# Edits to an antibody Fv modelled against Gyc89Da

The target was soluble guanylate cyclase 89Da (Gyc89Da) from Drosophila melanogaster.

Target sequence: MYGMLYESVQHYVQEEYGVDIWRKVCHIIDCKHNSFKTHQIYPDKLMPDIAEALSACTGESFDFCMNFFGRCFVRFFSNFGYDKMIRSTGRYFCDFLQSIDNIHLIMRFTYPKMKSPSMQLTNMDDNGAVILYRSSRTGMSKYLIGQMTEVAREFYGLEIKAYVIESQNDISGGTAGPIKLTDGPLTVIVKYRLDFD

Starting Fv, with the heavy (HC) and light (LC) chains each numbered sequentially: VH: EVQLVESGGGLVQPGGSLRLSCAASGFTFSKYWMHWLRQVPGKGPVWVSRIYSSGTRTTYADSVRGRFTISRDNANNTLFLQMNSLRADDTALYFCARVYKGSWYFDYWGQGTPVTVSS VL: EIVLTQSPVTLSVSPGERVTLSCRASQSVDSYLAWYQQKLGQGPRLLIYGASTRATDIPARFSGSGSETEFTLTISSLQSEDFAVYYCQQYDYWPYTFGQGTKLEIK

A model of the two together, with the target as the first chain:
């Protein structure tokens, strides 16, 4: 994952839990980085490792930490101008959902090694939507739910409930606990239900 | 001056319920995380529960999870602990405490309210 | 969870004496250690945090030192108001835990 994702985690962990918590997390995971470089690639396993360490320091669940990290990334968008890009997709949250794959395509101009998921809006109605997610990464369901929930709230003033309704080749439907992210030969396929409030 | 005053303790039978209150003054209550701790005479305090400043996030010790509920009323500067299904080993002096912003040690405590659970 | 063991359990001393209280952790807690004073019928009072930093309005006679697993609280010249129970607390790993206490009593 690009350092931008880990910069967001560091920033909001320090803001929410304090600088001393972040220092302890780095010590537990033996992280030698004083700061993350926005355009540098870091191991994918670093994300769940940070979540496990934060869980150990604070008593928050692993799933809560992963969800929080997804929300951190969304809050961090203004530092890179992506807040303006999201606002330009349309007036409604479903306009954003339909634009996600195009947003990822635009981001590859700046981040050419980005391994973005495919995210397709397959169904929508007045009460919600269904997203078909395809990726090479496992164990990202709580992180993604955090991202979608935060975008809905921050950009559209919409409270949503997001959850997995179907999954293939993922870690046990994204259940709680430490995960190992691997580059397997199989595509991870997940259906998310988003209930609008 | 920072003040925390607990109330609502008493004698209750096993399986009973109590609601503890903590009145806060001398600081911006809504900006702080608040905690409940308990202490058996002759022993050190033991952490029970915490609540975030907004009141929307709560965390519990395993020994009380599902039985105790922490809540806060930021308009009236009051912290609560609803204790249900009480057991004899819940007998203790209960404190509310404030965490210094950005840290994880308890900078101000109340005087405590006693809870006794016995037949 | 991390166990904190305080010694001595009870210490009988006279005013004006220098006293040293010990706290040992079952594993390293770096410098994430606090000290509290508790008098009968009162809640704990924060004295020291970060192993060695005095809290606001704490007299200079109180000092803390140590790191990792071994910590001390020193009172350089004991005053009559210092007779109380003293607790250490670690805040490195959740759940955050307290020692069993050291009672400081008049000789």
């Amino acid at each position: 994952m690009y350092g931008m994702l880990y910069e967001s985690v560091q920033h909001y962990v320090q803001e929410e839990y304090g600088v001393d918590i972040w220092r302890k997390v780095c010590h537990i995971i033996d992280c030698k980085h004083n700061s993350f470089k926005t355009h540098q690639i870091y191991p994918d396993k670093l994300m769940p490792d940070i979540a496990e360490a934060l869980s150990a320091c604070t008593g928050e669940s692993f799933d809560f930490c992963m969800n929080f990290f997804g929300r951190c990334f969304v809050r961090f968008f203004s530092n890179f101008g992506y807040d303006k890009m999201i606002r330009s997709t349309g007036r409604y949250f479903c306009d954003f959902l339909q634009s996600i794959d195009n947003i990822h395509l635009i981001m590859r101009f700046t981040y050419p090694k980005m391994k973005s998921p495919s995210m397709q809006l397959t169904n929508m109605d007045d009460n919600g939507a269904v997203i078909l997610y395809r990726s090479s990464r496992t164990g990202m369901s709580k992180y993604l739910i955090g991202q979608m929930t935060e975008v809905a709230r921050e950009f559209y003033g919409l409270e949503i409930k997001a959850y997995v309704i179907e999954s293939q080749n993922d870690i046990s439907g994204g259940t709680a606990g430490p995960i190992k992210l691997t580059d397997g030969p199989l595509t991870v396929i997940v259906k998310y239900r988003l209930d609008f409030d | 001056e920072v003040q925390l005053v607990e109330s609502g303790g008493g004698l209750v039978q096993p399986g009973g319920s109590l609601r503890l209150s903590c009145a806060a003054s001398g600081f911006t209550f809504s900006k702080y995380w608040m905690h409940w701790l308990r202490q058996v005479p002759g022993k050190g305090p033991v952490w029970v529960s915490r609540i975030y400043s907004s009141g929307t996030r709560t965390t519990y010790a395993d020994s009380v999870r599902g039985r105790f509920t922490i809540s806060r009323d930021n308009a009236n500067n009051t912290l609560f602990l609803q204790m249900n299904s009480l057991r004899a080993d819940d007998t203790a002096l209960y404190f509310c405490a404030r965490v210094y912003k950005g840290s994880w040690y308890f900078d101000y405590w109340g005087q405590g309210t006693p809870v006794t659970v016995s037949s | 969870e991390i166990v904190l063991t305080q010694s001595p359990v009870t210490l009988s001393v006279s005013p004006g004496e220098r006293v040293t209280l010990s706290c040992r952790a079952s594993q390293s807690v770096d410098s994430y250690l606090a000290w509290y004073q508790q008098k009968l019928g009162q809640g704990p009072r924060l004295l020291i945090y970060g192993a060695s930093t005095r809290a606001t309005d704490i007299p200079a006679r109180f000092s803390g030192s140590g790191s990792e697993t071994e910590f001390t609280l020193t009172i350089s010249s004991l005053q009559s108001e210092d007779f109380a129970v003293y607790y250490c607390q670690q805040y490195d790993y959740w759940p955050y835990t307290f020692g069993q206490g050291t009672k400081l009593e008049i000789k």

All structures and binding effects were computed rather than measured.

## Mutant 1

Carrying HC Ser54Asp + Thr59Asn + Val99Ala, the binder formed a predicted interaction that roughly matched that of the starting design, which remained the template. The first two edits lay in CDR-H2 and the third in CDR-H3. Neither design could be placed reliably on the target, so no contacts could be compared.

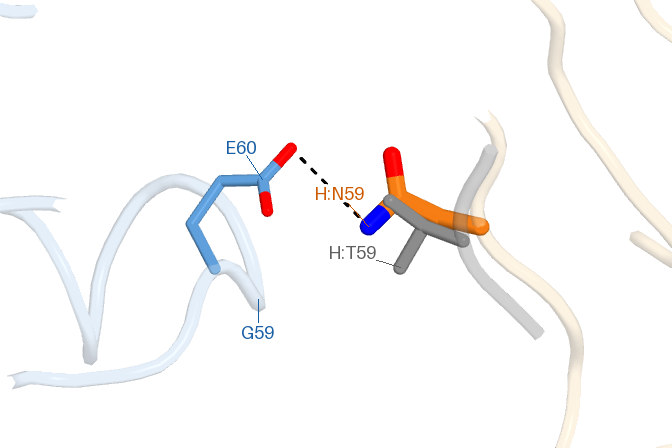
HC Thr59Asn is shown with target Gly59 and Glu60, with the old side chain gray, the new one orange and target residues blue. Only one of the repeated predictions is pictured each time, with dashes for its possible hydrogen bonds; the discussion ignores those that don't recur across predictions.

## Mutant 2

Predicted affinity following HC Ser54Asp + HC Arg98Lys + LC Tyr91Trp, with the template as reference, was about maintained. The edits added an acid to CDR-H2, conserved a positive charge in CDR-H3 and enlarged a CDR-L3 aromatic ring. The binding mode remained uncertain, and none was retained.

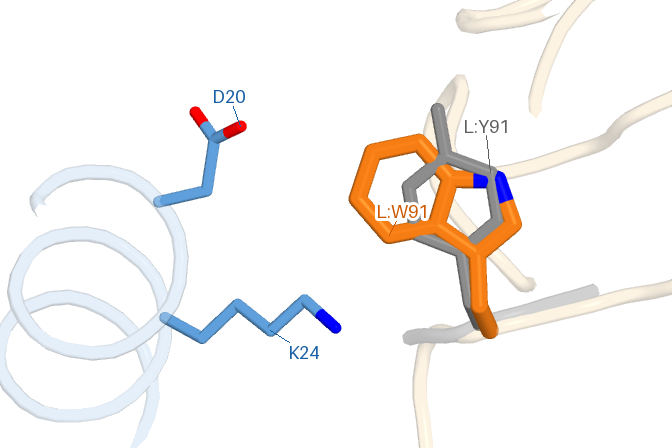
LC Tyr91Trp is shown with target Asp20 and Lys24.

## Mutant 3

Against the template, HC Arg98Lys + LC Tyr32Trp + LC Tyr96Phe was predicted to leave the Fv a poorer binder. The LC edits removed tyrosine hydroxyls from CDR-L1 and CDR-L3, but without a dependable pose the decline could not be traced to contacts. The template was kept.

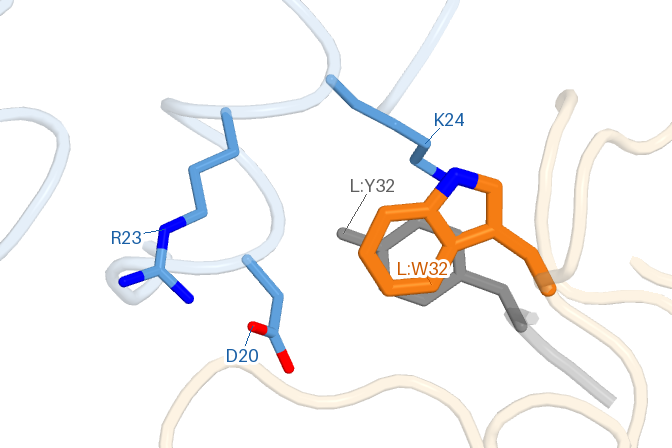
LC Tyr32Trp is shown with target Asp20, Arg23 and Lys24.

## Mutant 4

Carrying HC Trp33Glu + Arg50Lys, the binder formed a weaker modelled interaction than the template. An acid replaced a broad aromatic surface in CDR-H1, while CDR-H2 kept its charge but lost hydrogen-bonding capacity. Either could have mattered, as the interface was still unresolved. Both edits were dropped.

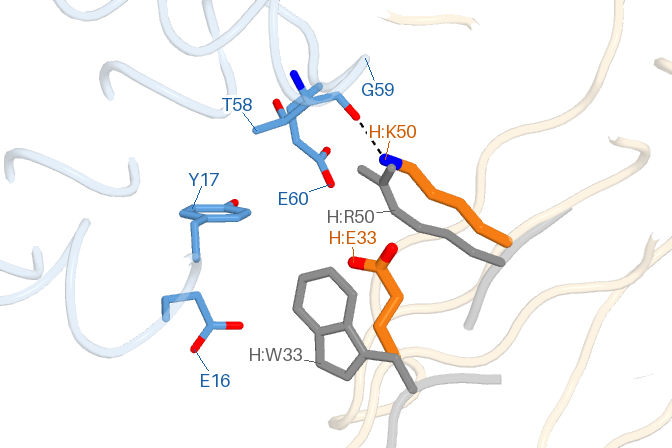
HC Trp33Glu + Arg50Lys is shown with target Glu16, Tyr17, Thr58, Gly59 and Glu60.

## Mutant 5

Computed affinity following HC Trp33Lys + HC Arg57Asp + LC Tyr96Ile decreased relative to the template. The edits removed aromatic rings from CDR-H1 and CDR-L3 and reversed a CDR-H2 charge. No trustworthy pose was available to explain the result, and the template stood.

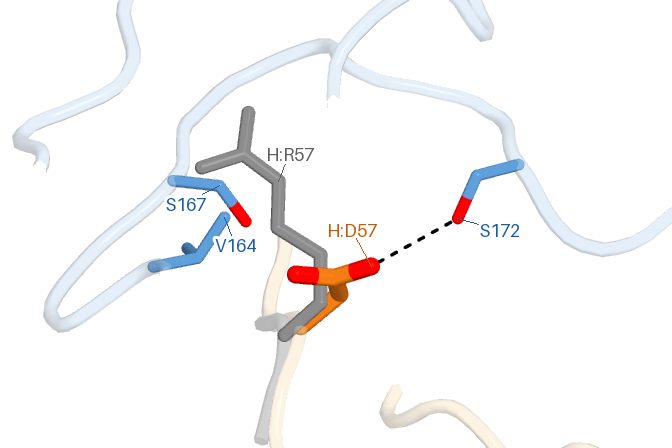
HC Arg57Asp is shown with target Val164, Ser167 and Ser172, with the old binder superposed on the new pose.

## Mutant 6

Against the template, HC Thr56Tyr + Thr59Asn + Ser103His was predicted to make the Fv a far better binder. This mutant became the template.

A defined pose emerged where there had been none. In CDR-H2, HC Asn59 hydrogen-bonded to target Glu60, an amide donor suiting a carboxylate, and HC Tyr56 grazed target Glu16. HC His103 in CDR-H3 made no persistent contact. No single edit could be credited, and HC Thr59Asn had brought no gain with different partners in mutant 1.

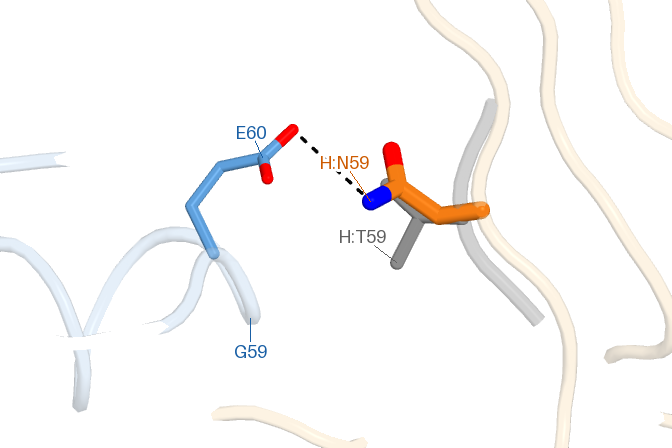
HC Thr59Asn is shown with target Gly59 and Glu60.

## Mutant 7

Carrying HC Lys101Tyr + HC Gly102Val + LC Tyr96Met, the binder formed a far weaker predicted interaction than the template, which was kept.

In the template's CDR-H3, HC Lys101 lay against target Glu16 in a salt bridge, and HC Gly102 skimmed target Glu16, Tyr17 and Gly18. LC Tyr96 hydrogen-bonded to the backbone of target Cys57. The mutant no longer had a reliable pose. Loss of the charge, crowding by valine or loss of the hydroxyl could each have contributed.

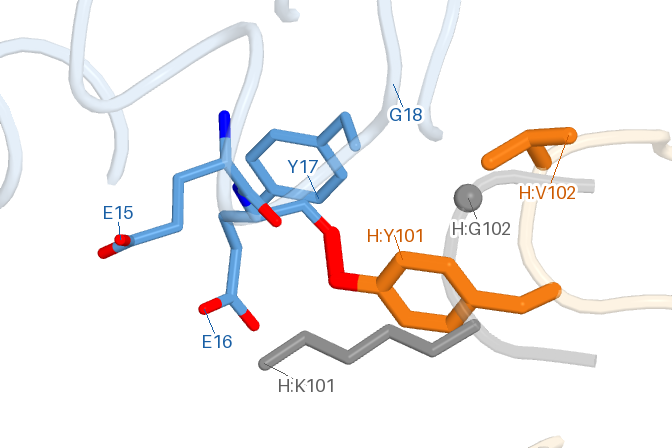
HC Lys101Tyr + Gly102Val is shown with target Glu15, Glu16, Tyr17 and Gly18.

## Mutant 8

Predicted affinity following HC Tyr56His + LC Gln89Leu stayed near that of the template. HC His56 lost the tyrosine's marginal contact with target Glu16, and LC position 89 in CDR-L3 engaged the target in neither form. Elsewhere, a new salt bridge from LC Asp92 to target Lys24 may have offset the lost bond from LC Tyr96 to target Cys57. The mutant was not adopted.

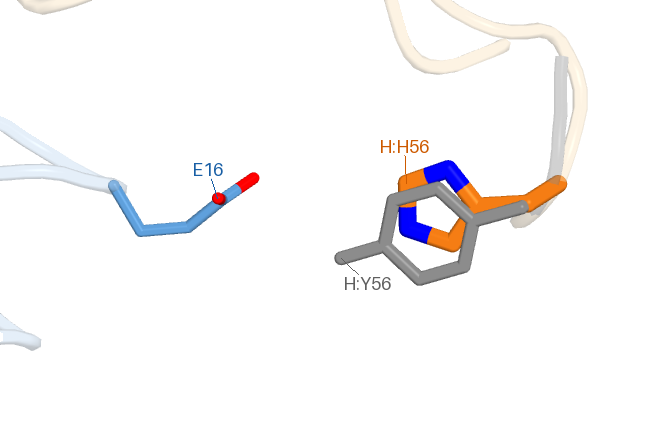
HC Tyr56His is shown with target Glu16.

## Mutant 9

Against the template, HC Tyr56Lys + Val99Ile was predicted to leave the Fv a slightly poorer binder. Despite its charge, HC Lys56 did not pair with target Glu16, which the tyrosine had brushed. HC position 99 had no stable target contact before or after. HC Arg57 stopped packing against target Glu60, possibly explaining the small decline. The template was unchanged.

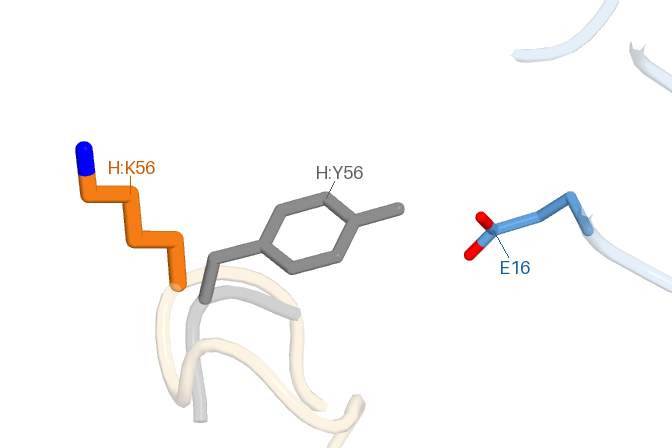
HC Tyr56Lys is shown with target Glu16.

## Mutant 10

Carrying HC His35Tyr + Tyr56Lys, the binder formed a modelled interaction about equal to that of the template, which stayed in place. Neither residue at HC position 35 in CDR-H1 held a target contact, and HC Lys56 again gave up the light touch on target Glu16. That contact therefore appeared dispensable.

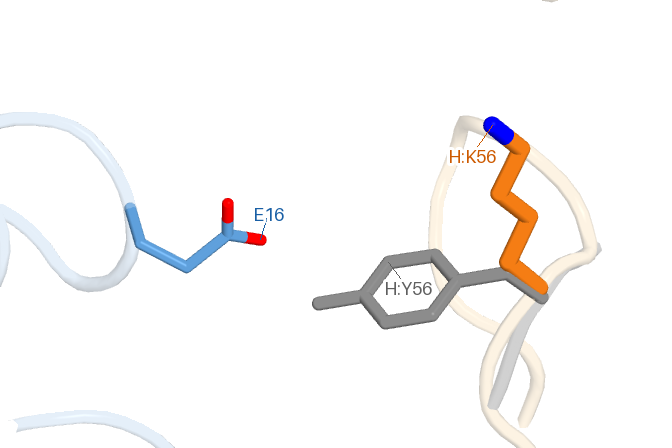
HC Tyr56Lys is drawn alongside target Glu16.

## Mutant 11

Computed affinity following HC Trp33Arg + Tyr52Lys + Lys101Glu decreased from that of the template, and the edits were discarded.

HC Trp33 and HC Tyr52 (CDR-H2) had both rested against target Tyr17, with HC Tyr52 also hydrogen-bonding to target Tyr17 and Glu60. HC Arg33 made no lasting contact, and HC Lys52 turned to target Glu16, forming a salt bridge. HC Glu101 lost contact with that same glutamate, as expected of like charges. Target Glu60 also lost its packing with HC Arg57 and its bond to HC Asn59, which switched to the backbone of target Gly59. The new ion pair apparently could not repay these combined losses.

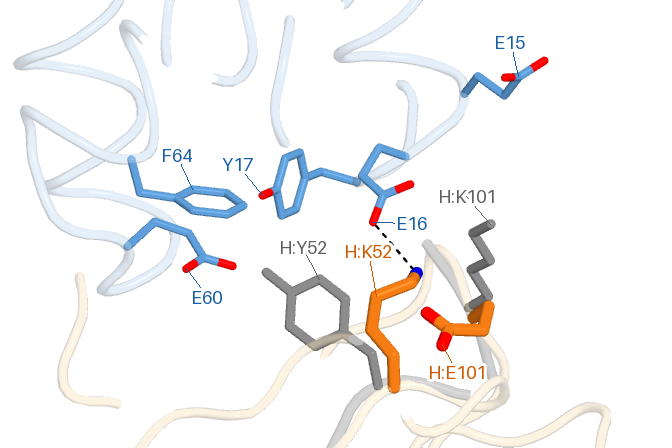
HC Tyr52Lys + Lys101Glu is shown with target Glu15, Glu16, Tyr17, Glu60 and Phe64.

## Mutant 12

Against the template, HC Tyr56Lys + LC Ser28Glu + LC Gln89Leu was predicted to make the Fv a better binder. All three edits entered the template.

None of the new side chains, including LC Glu28 in CDR-L1, contacted the target consistently, and of the old ones only HC Tyr56 had grazed it. LC Tyr32 gained a hydrogen bond to target Arg23. Meanwhile, HC Tyr52 lost its bond to target Tyr17, HC Arg57 its packing against target Glu60, and HC Lys101 its salt bridge to target Glu16. These contacts did not readily explain the gain, and no edit was isolated.

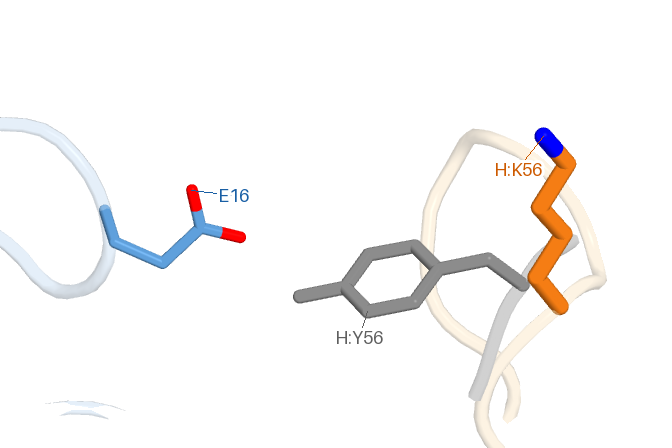
HC Tyr56Lys is shown together with target Glu16.

## Mutant 13

Carrying LC Gly50Lys, the binder formed a predicted interaction that roughly matched that of the template, which was retained.

Where glycine had made no stable contact, the lysine reached from CDR-L2 to form a salt bridge with target Asp20. Salt bridges also appeared between HC Lys101 and target Glu16 and between LC Asp92 and target Lys24, and LC Tyr32 packed against target Arg23. LC Tyr96 lost its bond to target Cys57. That loss, or the cost of desolvating surface charges, may have cancelled the gains.

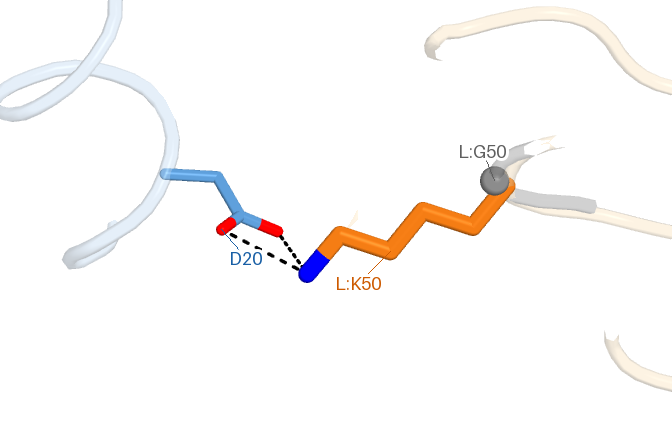
LC Gly50Lys is shown with target Asp20.

## Mutant 14

Predicted affinity following HC Tyr52Lys, with the template as reference, decreased, and the edit was dropped.

As in mutant 11, lysine traded packing against target Tyr17 and a hydrogen bond to target Glu60 for packing and a salt bridge with target Glu16. HC His103 gained packing and a hydrogen bond with target Asp20, but HC Lys101, HC Trp104 and LC Tyr32 lost their packing against target Glu16, Thr58 and Asp20, respectively. This isolated edit suggested that a ring bearing a hydroxyl suited the site better than a flexible cation.

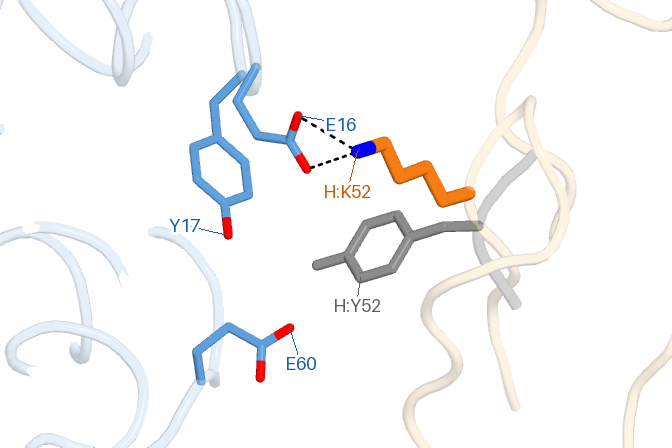
HC Tyr52Lys is shown with target Glu16, Tyr17 and Glu60.

## Mutant 15

Against the template, HC Lys101Pro + LC Gly50Lys was predicted to leave the Fv a slightly better binder. Both edits were carried forward.

LC Lys50 again formed a salt bridge with target Asp20, while HC Pro101 gave up the lysine's packing against target Glu16. Because LC Gly50Lys alone had been neutral, the small gain pointed to the proline, by itself or in combination. It made no persistent target contact, but may have stiffened CDR-H3 in a suitable shape.

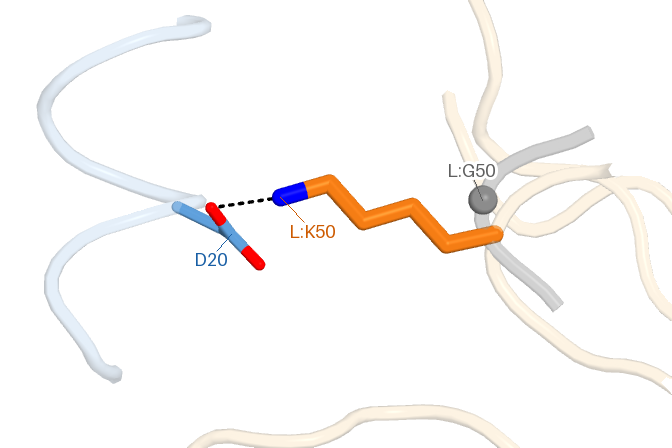
LC Gly50Lys is drawn alongside target Asp20.

## Final design and target preferences

Mutant 15 was the best design overall, with predicted binding far better than at the start. It carried HC Thr56Lys + Thr59Asn + Lys101Pro + Ser103His and LC Ser28Glu + Gly50Lys + Gln89Leu, and its interface was modelled with confidence.

Final sequence: VH: EVQLVESGGGLVQPGGSLRLSCAASGFTFSKYWMHWLRQVPGKGPVWVSRIYSSGKRTNYADSVRGRFTISRDNANNTLFLQMNSLRADDTALYFCARVYPGHWYFDYWGQGTPVTVSS VL: EIVLTQSPVTLSVSPGERVTLSCRASQEVDSYLAWYQQKLGQGPRLLIYKASTRATDIPARFSGSGSETEFTLTISSLQSEDFAVYYCLQYDYWPYTFGQGTKLEIK

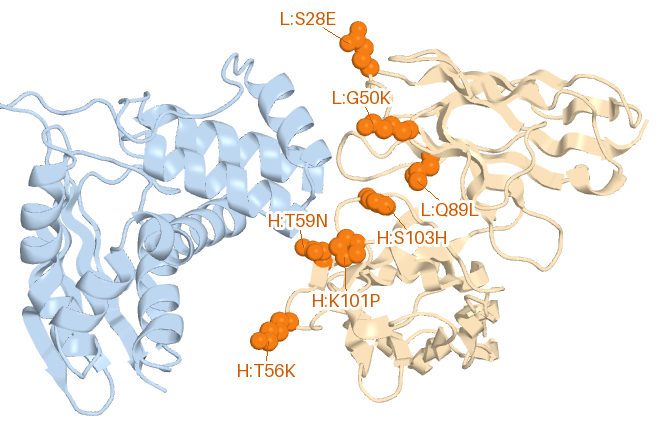
The final complex is shown with the target pale blue, the binder pale orange and side chains differing from the start as orange spheres.

The predictions favored aromatic side chains around target Tyr17, supplied by HC Trp33, Tyr52 and Trp104. The last also hydrogen-bonded to that residue's backbone and packed against target Ile21 and Thr58. Target Glu60, in a loop, was matched by cations and donors: salt bridges from HC Arg50 and Arg57, and hydrogen bonds from HC Tyr52 and Asn59.

Along the target's helical surface, the model placed LC Tyr32 against target Asp20 and Lys24, and LC Tyr93 against target Ile28. Complementary charges paired LC Lys50 with target Asp20 and LC Asp92 with target Lys24, while LC Trp94 and Tyr96 bonded to the target backbone at Ala56 and Cys57. Most of these positions were never varied alone, so their preferences were inferred from the pose.

The predictions argued most directly against lysine at HC position 52. They also disfavored combinations that put a charge at HC position 33, replaced LC Tyr96 or enlarged HC Gly102, whereas HC position 56 was comparatively tolerant. Overall, they favored preserving aromatic packing at target Tyr17 and the polar network at target Glu60 over adding surface salt bridges.